# A nanobody on the helix, strands and loops of a thiamine-binding protein

The starting design is a nanobody (VHH) whose binding loops lie across a helix, a strand and the neighboring loops of its target, a thiamine-binding protein domain-containing protein from an Acidimicrobiaceae bacterium. All structures and effects on binding described here are computed, and none has been tested by experiment.

Target sequence: MLSRMRIEFTIEPWVEGGHPPYVVAAVSTAEASGLDIDLGPFGTGVEGPADELYRLVPSVLEAAMTAGAERVSLQISWVPDR

Starting nanobody: EVQLVESGGGVVQPGGSLRLSCAASGSGFRVYIMAWYRQAPGKQRELVALITSRGRIYSADSVKGRFTISRVNAKDTVYLQMNSLRPEDTALYYCYMLVYARGDLIDYWGQGTLVTVSS

Folding the sequences together gives this model.
Amino acid sequence: MLSRMRIEFTIEPWVEGGHPPYVVAAVSTAEASGLDIDLGPFGTGVEGPADELYRLVPSVLEAAMTAGAERVSLQISWVPDR
Amino acid sequence: EVQLVESGGGVVQPGGSLRLSCAASGSGFRVYIMAWYRQAPGKQRELVALITSRGRIYSADSVKGRFTISRVNAKDTVYLQMNSLRPEDTALYYCYMLVYARGDLIDYWGQGTLVTVSS
């Protein structure tokens, strides 16, 4: 059984009250993966098998930066048993 | 197209409870964020509580311990259980949803439901 991971990404600059194109591009890329996505006010989480997440990360980074993001911050963690 | 249908507002005495509900109708969308905002007379609209699709909750300090937000994803429905109501909670309460549809993120707002807390 493949180990599960969670990535959380934050895309800057933040725009209060809006959804900049680089945020939409990143979210759309993650949606196309079919993985479990948790969009929140401070960042977007994606959870799934580690091999799928390792493949998703470069695509999200490229989509965001190409669409005009200035910075993407990532956290990657193993999903705890609980 | 997505429509938000709110219910549950009304008049209640201090210390009372109300439960607000709001459902998104339509098809071909996914709801990421559900929230309740409120606007009291003479004040700016403020966030009351917000819940993500995986259940992460953010609440205003003024309502923590008294109000509980929850959602049922299969029904695209958000609830606000309001307990220990105070006159200061009197406001027009708005449902908010952040929706993903056809490659875009879209904000939807309800028309508001009035909550009045008075003796």

Residues are numbered sequentially along each chain, without an antibody numbering scheme. In CDR1, Arg30 pairs with target Glu31, while Tyr32 and Ile33 cover target Leu39 and its surroundings. CDR2 presents Thr52, Ser53, Arg54 and Arg56 to the acidic surface around target Asp38. CDR3 rests Tyr100 on the helix and gathers Leu98, Leu105 and Asp107 around target His19. Each mutant is made from the running best, initially this design, and compared with it.

## The acidic strand surface and the helix

The Arg54→Phe mutant is predicted to bind better and becomes the running best. Arginine forms salt bridges with target Asp36 and Glu47, but lies near the like charge of target Arg6. Phenylalanine keeps the backbone hydrogen bond to target Asp38 and spreads over Asp36, Ile37, Asp38 and Glu47. Broader packing and relief of repulsion may outweigh the lost salt bridges, which often contribute little when exposed to water.

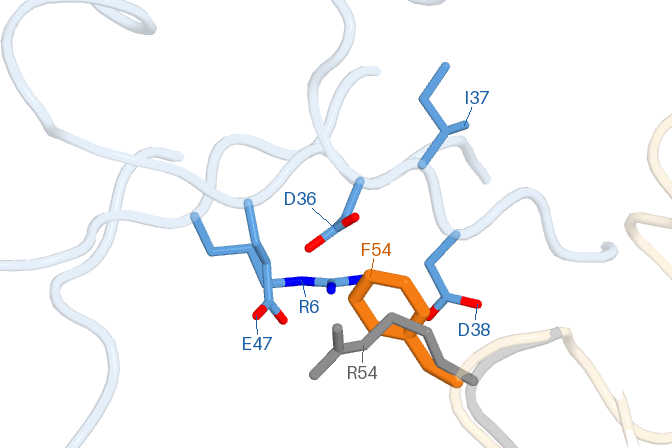
Arg54→Phe, with the old side chain in gray, the new one in orange, and target Arg6, Asp36, Ile37, Asp38 and Glu47 in blue. Throughout, dashed lines are the polar contacts of just the one model drawn; the text counts only contacts that most of the models share.

Together, Tyr32→Asn, Leu50→Ser and Tyr100→Phe are superior by the score, and all are carried forward. Tyr32 spans target Val27, Glu31, Ile37 and Leu39, whereas Asn32 only grazes Leu39, and Ser50 largely withdraws from target Pro41. Phe100 stays on the helix but gives up the hydrogen bond to target Ser28. Elsewhere, binder Val31 settles onto target Ile37 and Leu39, and binder Ile33 reaches Pro41, while the Arg30 salt bridge and a hydrogen bond from Ser53 disappear. The interface seems to trade polar contacts for nonpolar ones, though no single mutation can be credited.

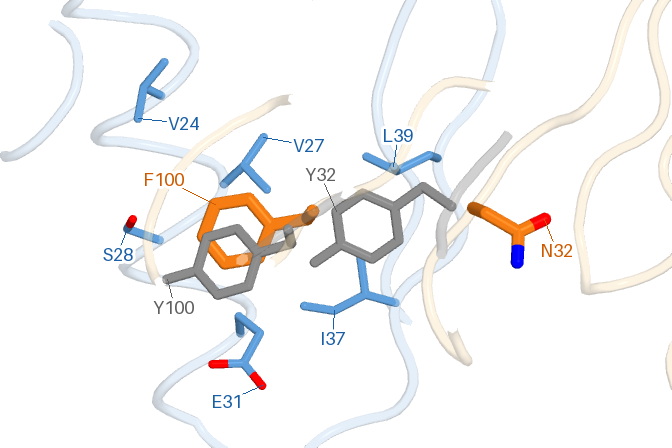
Tyr100→Phe and Tyr32→Asn beside target Val27, Ser28, Glu31, Ile37 and Leu39.

Combining Asn32→Asp, Arg56→Ser and Leu98→Ile makes the nanobody far less likely to bind, by the model, and the set is dropped. No reliable placement emerges, so the new contacts are unknown. In the running best, Arg56 forms salt bridges with target Asp38 and Glu47, and Leu98 touches target His19. Removing a positive charge and adding a negative one may suit this acidic target poorly, but the mutations cannot be separated.

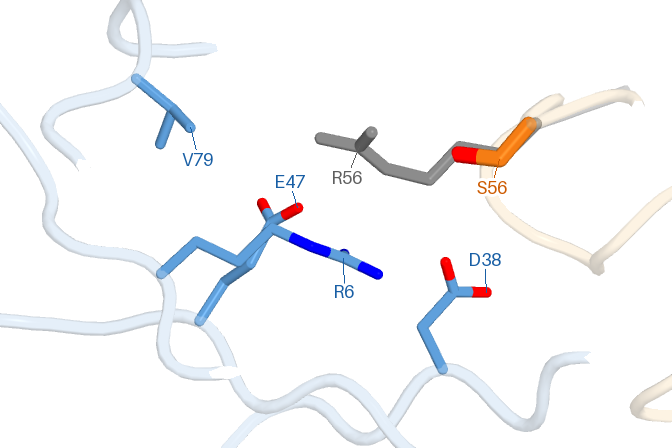
Arg56→Ser, laid onto the earlier design's pose, near target Arg6, Asp38, Glu47 and Val79.

## Around target His19

With Asp107→Asn, binding is predicted to be much weaker, so aspartate stays. Both side chains hydrogen-bond to target His19, but only aspartate also packs against it. A new contact between binder Leu98 and target Leu39 does not compensate. Because the two side chains have nearly the same shape, the histidine may prefer a charged acceptor to a neutral amide.

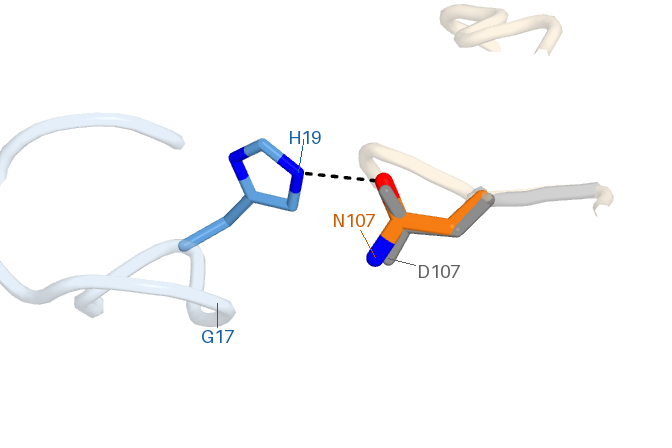
Asp107→Asn with target Gly17 and His19.

Leu98→Asp is far inferior by the score and is discarded. Leucine lies against target His19, whereas the mutant has no dependable bound arrangement. A carboxylate here probably costs nonpolar packing and is expensive to strip of water, even with a histidine nearby.

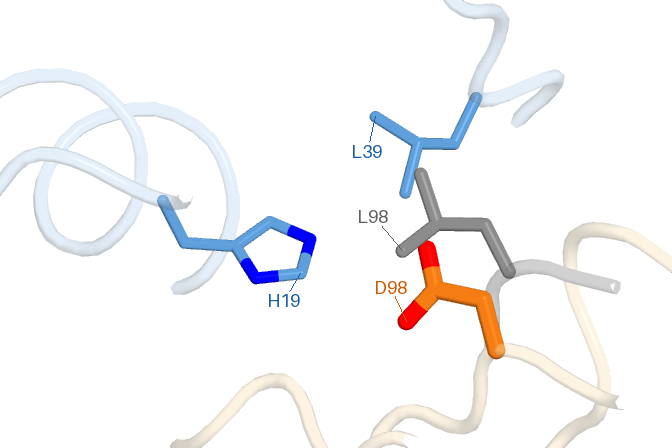
Leu98→Asp with target His19 and Leu39.

The mutant carrying Ile33→Thr, Leu98→Lys and Leu105→Val is predicted to bind far worse, leaving the running best unchanged. The original side chains form a nonpolar cover over target His19 and the stretch from Leu39 to Pro41. Their replacements are respectively more polar, charged and shorter, and the model cannot place the mutant with confidence. Disruption of that cover is a plausible cause, with each mutation's share unknown.

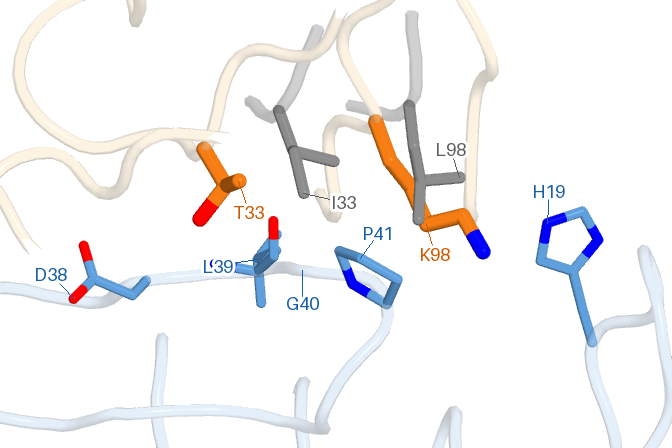
Ile33→Thr and Leu98→Lys near target His19, Leu39, Gly40 and Pro41.

## Along the target from Asp36 to Phe42

Phe54→Tyr is predicted to bind much more weakly and is not kept. Tyrosine still lies on target Asp36, Ile37 and Asp38, but lacks phenylalanine's contact with Glu47 and its backbone hydrogen bond to Asp38. The added hydroxyl may be hard to accommodate among these carboxylates without shifting the ring.

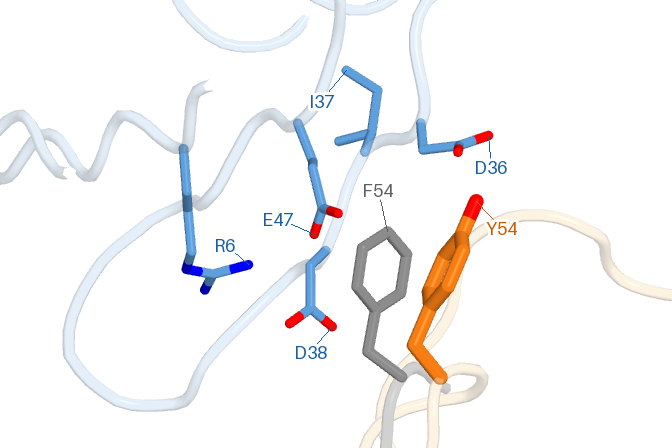
Phe54→Tyr among target Arg6, Asp36, Ile37, Asp38 and Glu47.

Tyr58→Phe leaves predicted binding about the same, and the running best retains tyrosine. Either ring rests against target Pro41 and Phe42, which suggests that the ring supplies the contact and the hydroxyl matters little here.

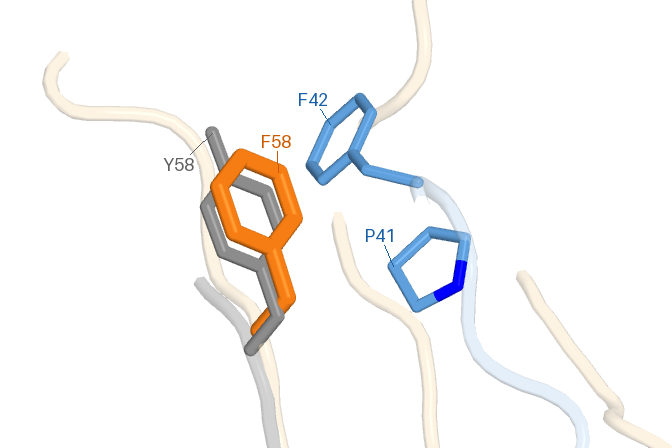
Tyr58→Phe beside target Pro41 and Phe42.

Val31→Ile is predicted to bind more tightly and joins the running best. Like valine, isoleucine touches target Ile37 and Leu39, and binder Leu98 now reaches Leu39 as well. The extra carbon probably fills this nonpolar patch more fully while preserving valine's branching next to the backbone.

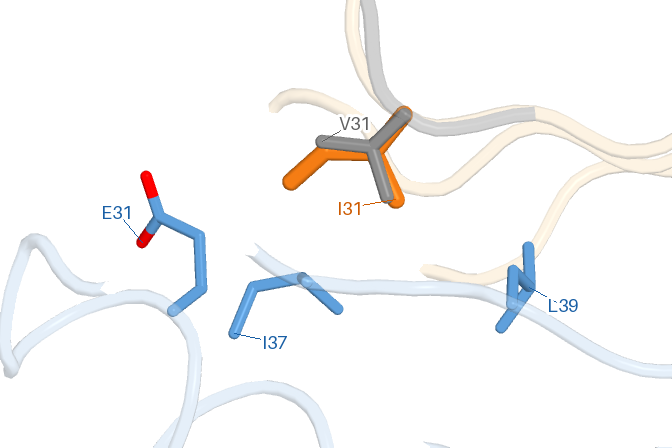
Val31→Ile with target Glu31, Ile37 and Leu39.

The Ser53→Ile mutant is much less likely to bind, by the model, so serine remains. Serine only brushes target Asp38, and isoleucine finds no lasting partner. However, binder Ile31 loses target Ile37 and Leu39, and binder Phe54 loses target Glu47. New packing by binder Asn32 and Arg56 does not make up the difference. Bulk at this position appears to displace the neighbors that do touch the target.

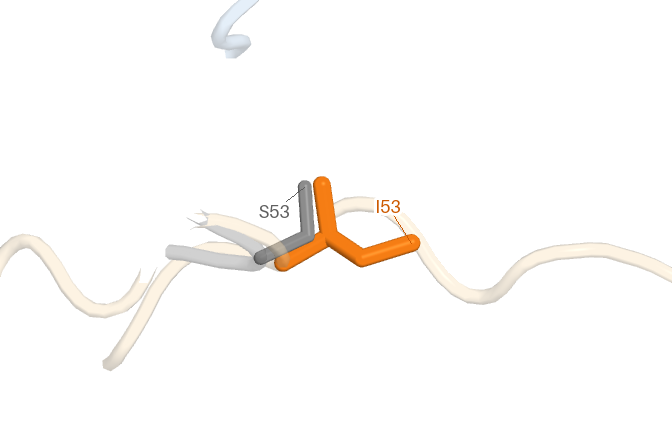
Ser53→Ile, with no target residue close enough to be drawn.

## Between the helix and the strand

Asp104→Asn is roughly equal by the score and is not adopted. Both residues sit at the fringe of the interface, scarcely reaching target Val24. The contrast with the same mutation at binder position 107 suggests that a charge matters most where it has a specific partner.

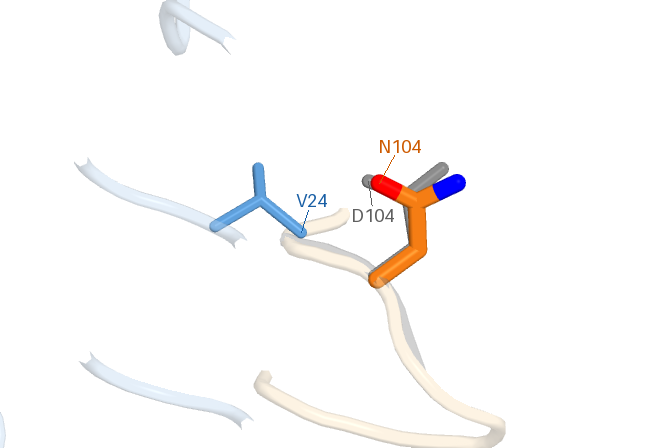
Asp104→Asn near target Val24.

For Thr52→Leu, the model predicts far worse binding, and threonine is retained. Threonine both hydrogen-bonds to target Asp38 and packs against it, while the mutant finds no convincing position on the target. Leucine has no hydroxyl to offer the carboxylate and may also be too large for the site.

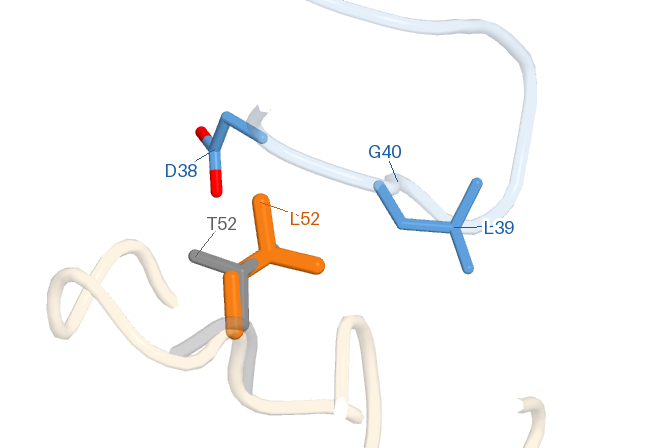
Thr52→Leu, laid onto the earlier design's pose, beside target Asp38, Leu39 and Gly40.

Phe100→Ser is predicted to bind more weakly and is set aside. The ring covers Val27, Ser28 and Glu31 on the target helix, whereas serine offers a hydrogen bond to Glu31. Binder Ile31 and Leu105 gain helix contacts, but these and the new bond apparently cannot replace a broad aromatic face.

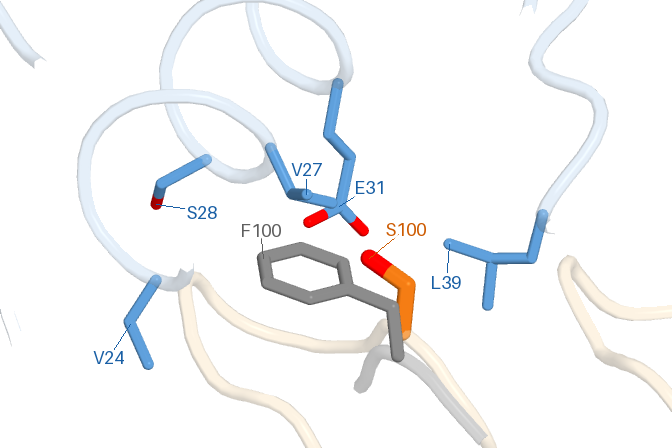
Phe100→Ser with target Val24, Val27, Ser28, Glu31 and Leu39.

Made together, Tyr58→Asp, Leu98→Phe and Phe100→Leu are far inferior by the score, and none is kept. The original residues touch target Phe42, the His19 and Leu39 patch, and the helix, respectively. The mutant's placement is too uncertain to give contacts. Lost aromatic surface, added negative charge and crowding at position 98 could each contribute.

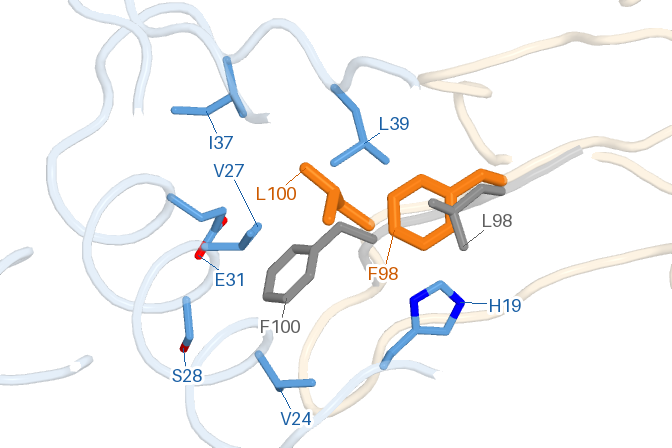
Phe100→Leu and Leu98→Phe, laid onto the earlier design's pose, near target His19, Val27, Ser28, Glu31 and Leu39.

Ile31→Phe is predicted to bind worse, so isoleucine stays. The ring keeps target Ile37 but exchanges Leu39 for Asp36. Binder Leu98 also loses target Leu39, although binder Leu105 gains target Val27. The patch seems to have room for the step from valine to isoleucine, while a ring is pushed toward a more polar neighbor.

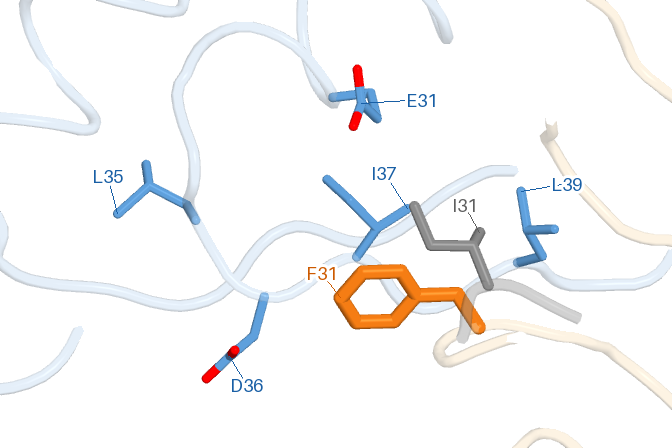
Ile31→Phe beside target Asp36, Ile37 and Leu39.

With Ile31→Leu, Phe54→Tyr and Tyr96→Leu, the nanobody is far less likely to bind, by the model, and the running best stands. Ile31 and Phe54 lie along the target strand, while Tyr96 only skims target His19. No trustworthy complex is obtained for the mutant. Phe54→Tyr is strongly unfavorable alone and could account for the result, leaving the effects of the leucines unresolved.

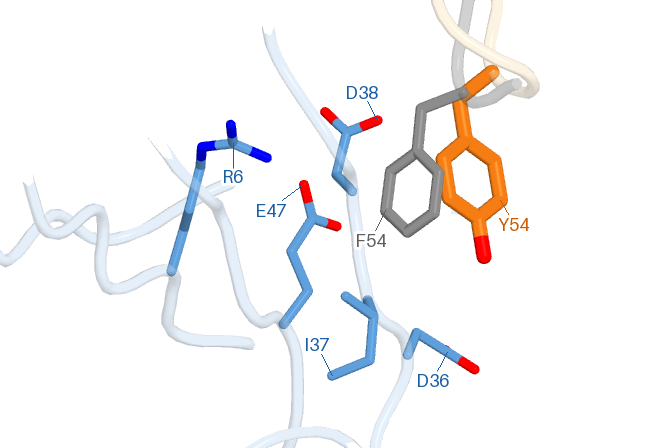
Phe54→Tyr, laid onto the earlier design's pose, with target Arg6, Asp36, Ile37, Asp38 and Glu47.

Gly103→Leu is inferior by the score and is not carried forward. Glycine hardly reaches target Val24, and leucine makes only glancing contact with Val24 and Ser28, while binder Leu105 gains packing on Val24. These contacts do not explain the loss, though the loop may need glycine's backbone freedom.

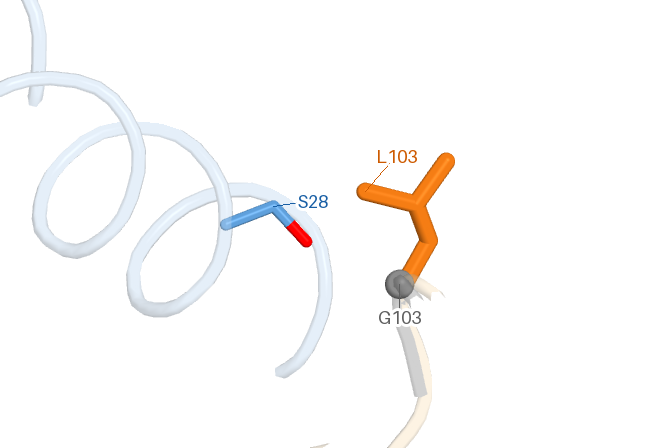
Gly103→Leu near target Ser28.

## The whole interface

The best design overall carries Val31→Ile, Tyr32→Asn, Leu50→Ser, Arg54→Phe and Tyr100→Phe. It is predicted to bind far better than the starting nanobody, and its interface is modeled with confidence.

Final nanobody: EVQLVESGGGVVQPGGSLRLSCAASGSGFRINIMAWYRQAPGKQRELVASITSFGRIYSADSVKGRFTISRVNAKDTVYLQMNSLRPEDTALYYCYMLVFARGDLIDYWGQGTLVTVSS

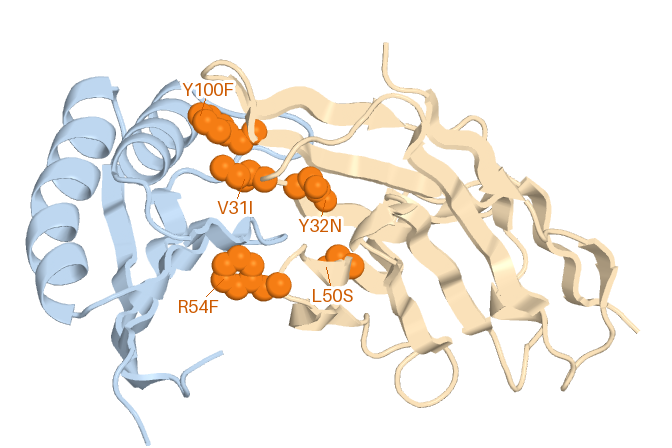
The final complex, with the target in pale blue, the binder in pale orange and the side chains that differ from the start as orange spheres.

The predictions favor a binder that covers target Leu39 and its surroundings with aliphatic side chains, here Ile31, Ile33, Leu98 and Leu105. Size matters at position 31, where isoleucine is preferred to both valine and phenylalanine. Aromatic rings flank this center: binder Phe100 on the helix, Phe54 on the acidic strand surface, and either tyrosine or phenylalanine at position 58 beside target Phe42.

The favored polar contacts are specific, with binder Thr52 meeting target Asp38 and the charged binder Asp107 meeting target His19. Binder Arg56 also pairs with Asp38, although its contribution is never isolated. The predictions argue against a carboxylate at binder position 98, tyrosine at 54, a neutral amide at 107 and a small polar residue at 100. They also disfavor bulky aliphatic residues at 52, 53 and 103, even though the last two positions make almost no contact with the target.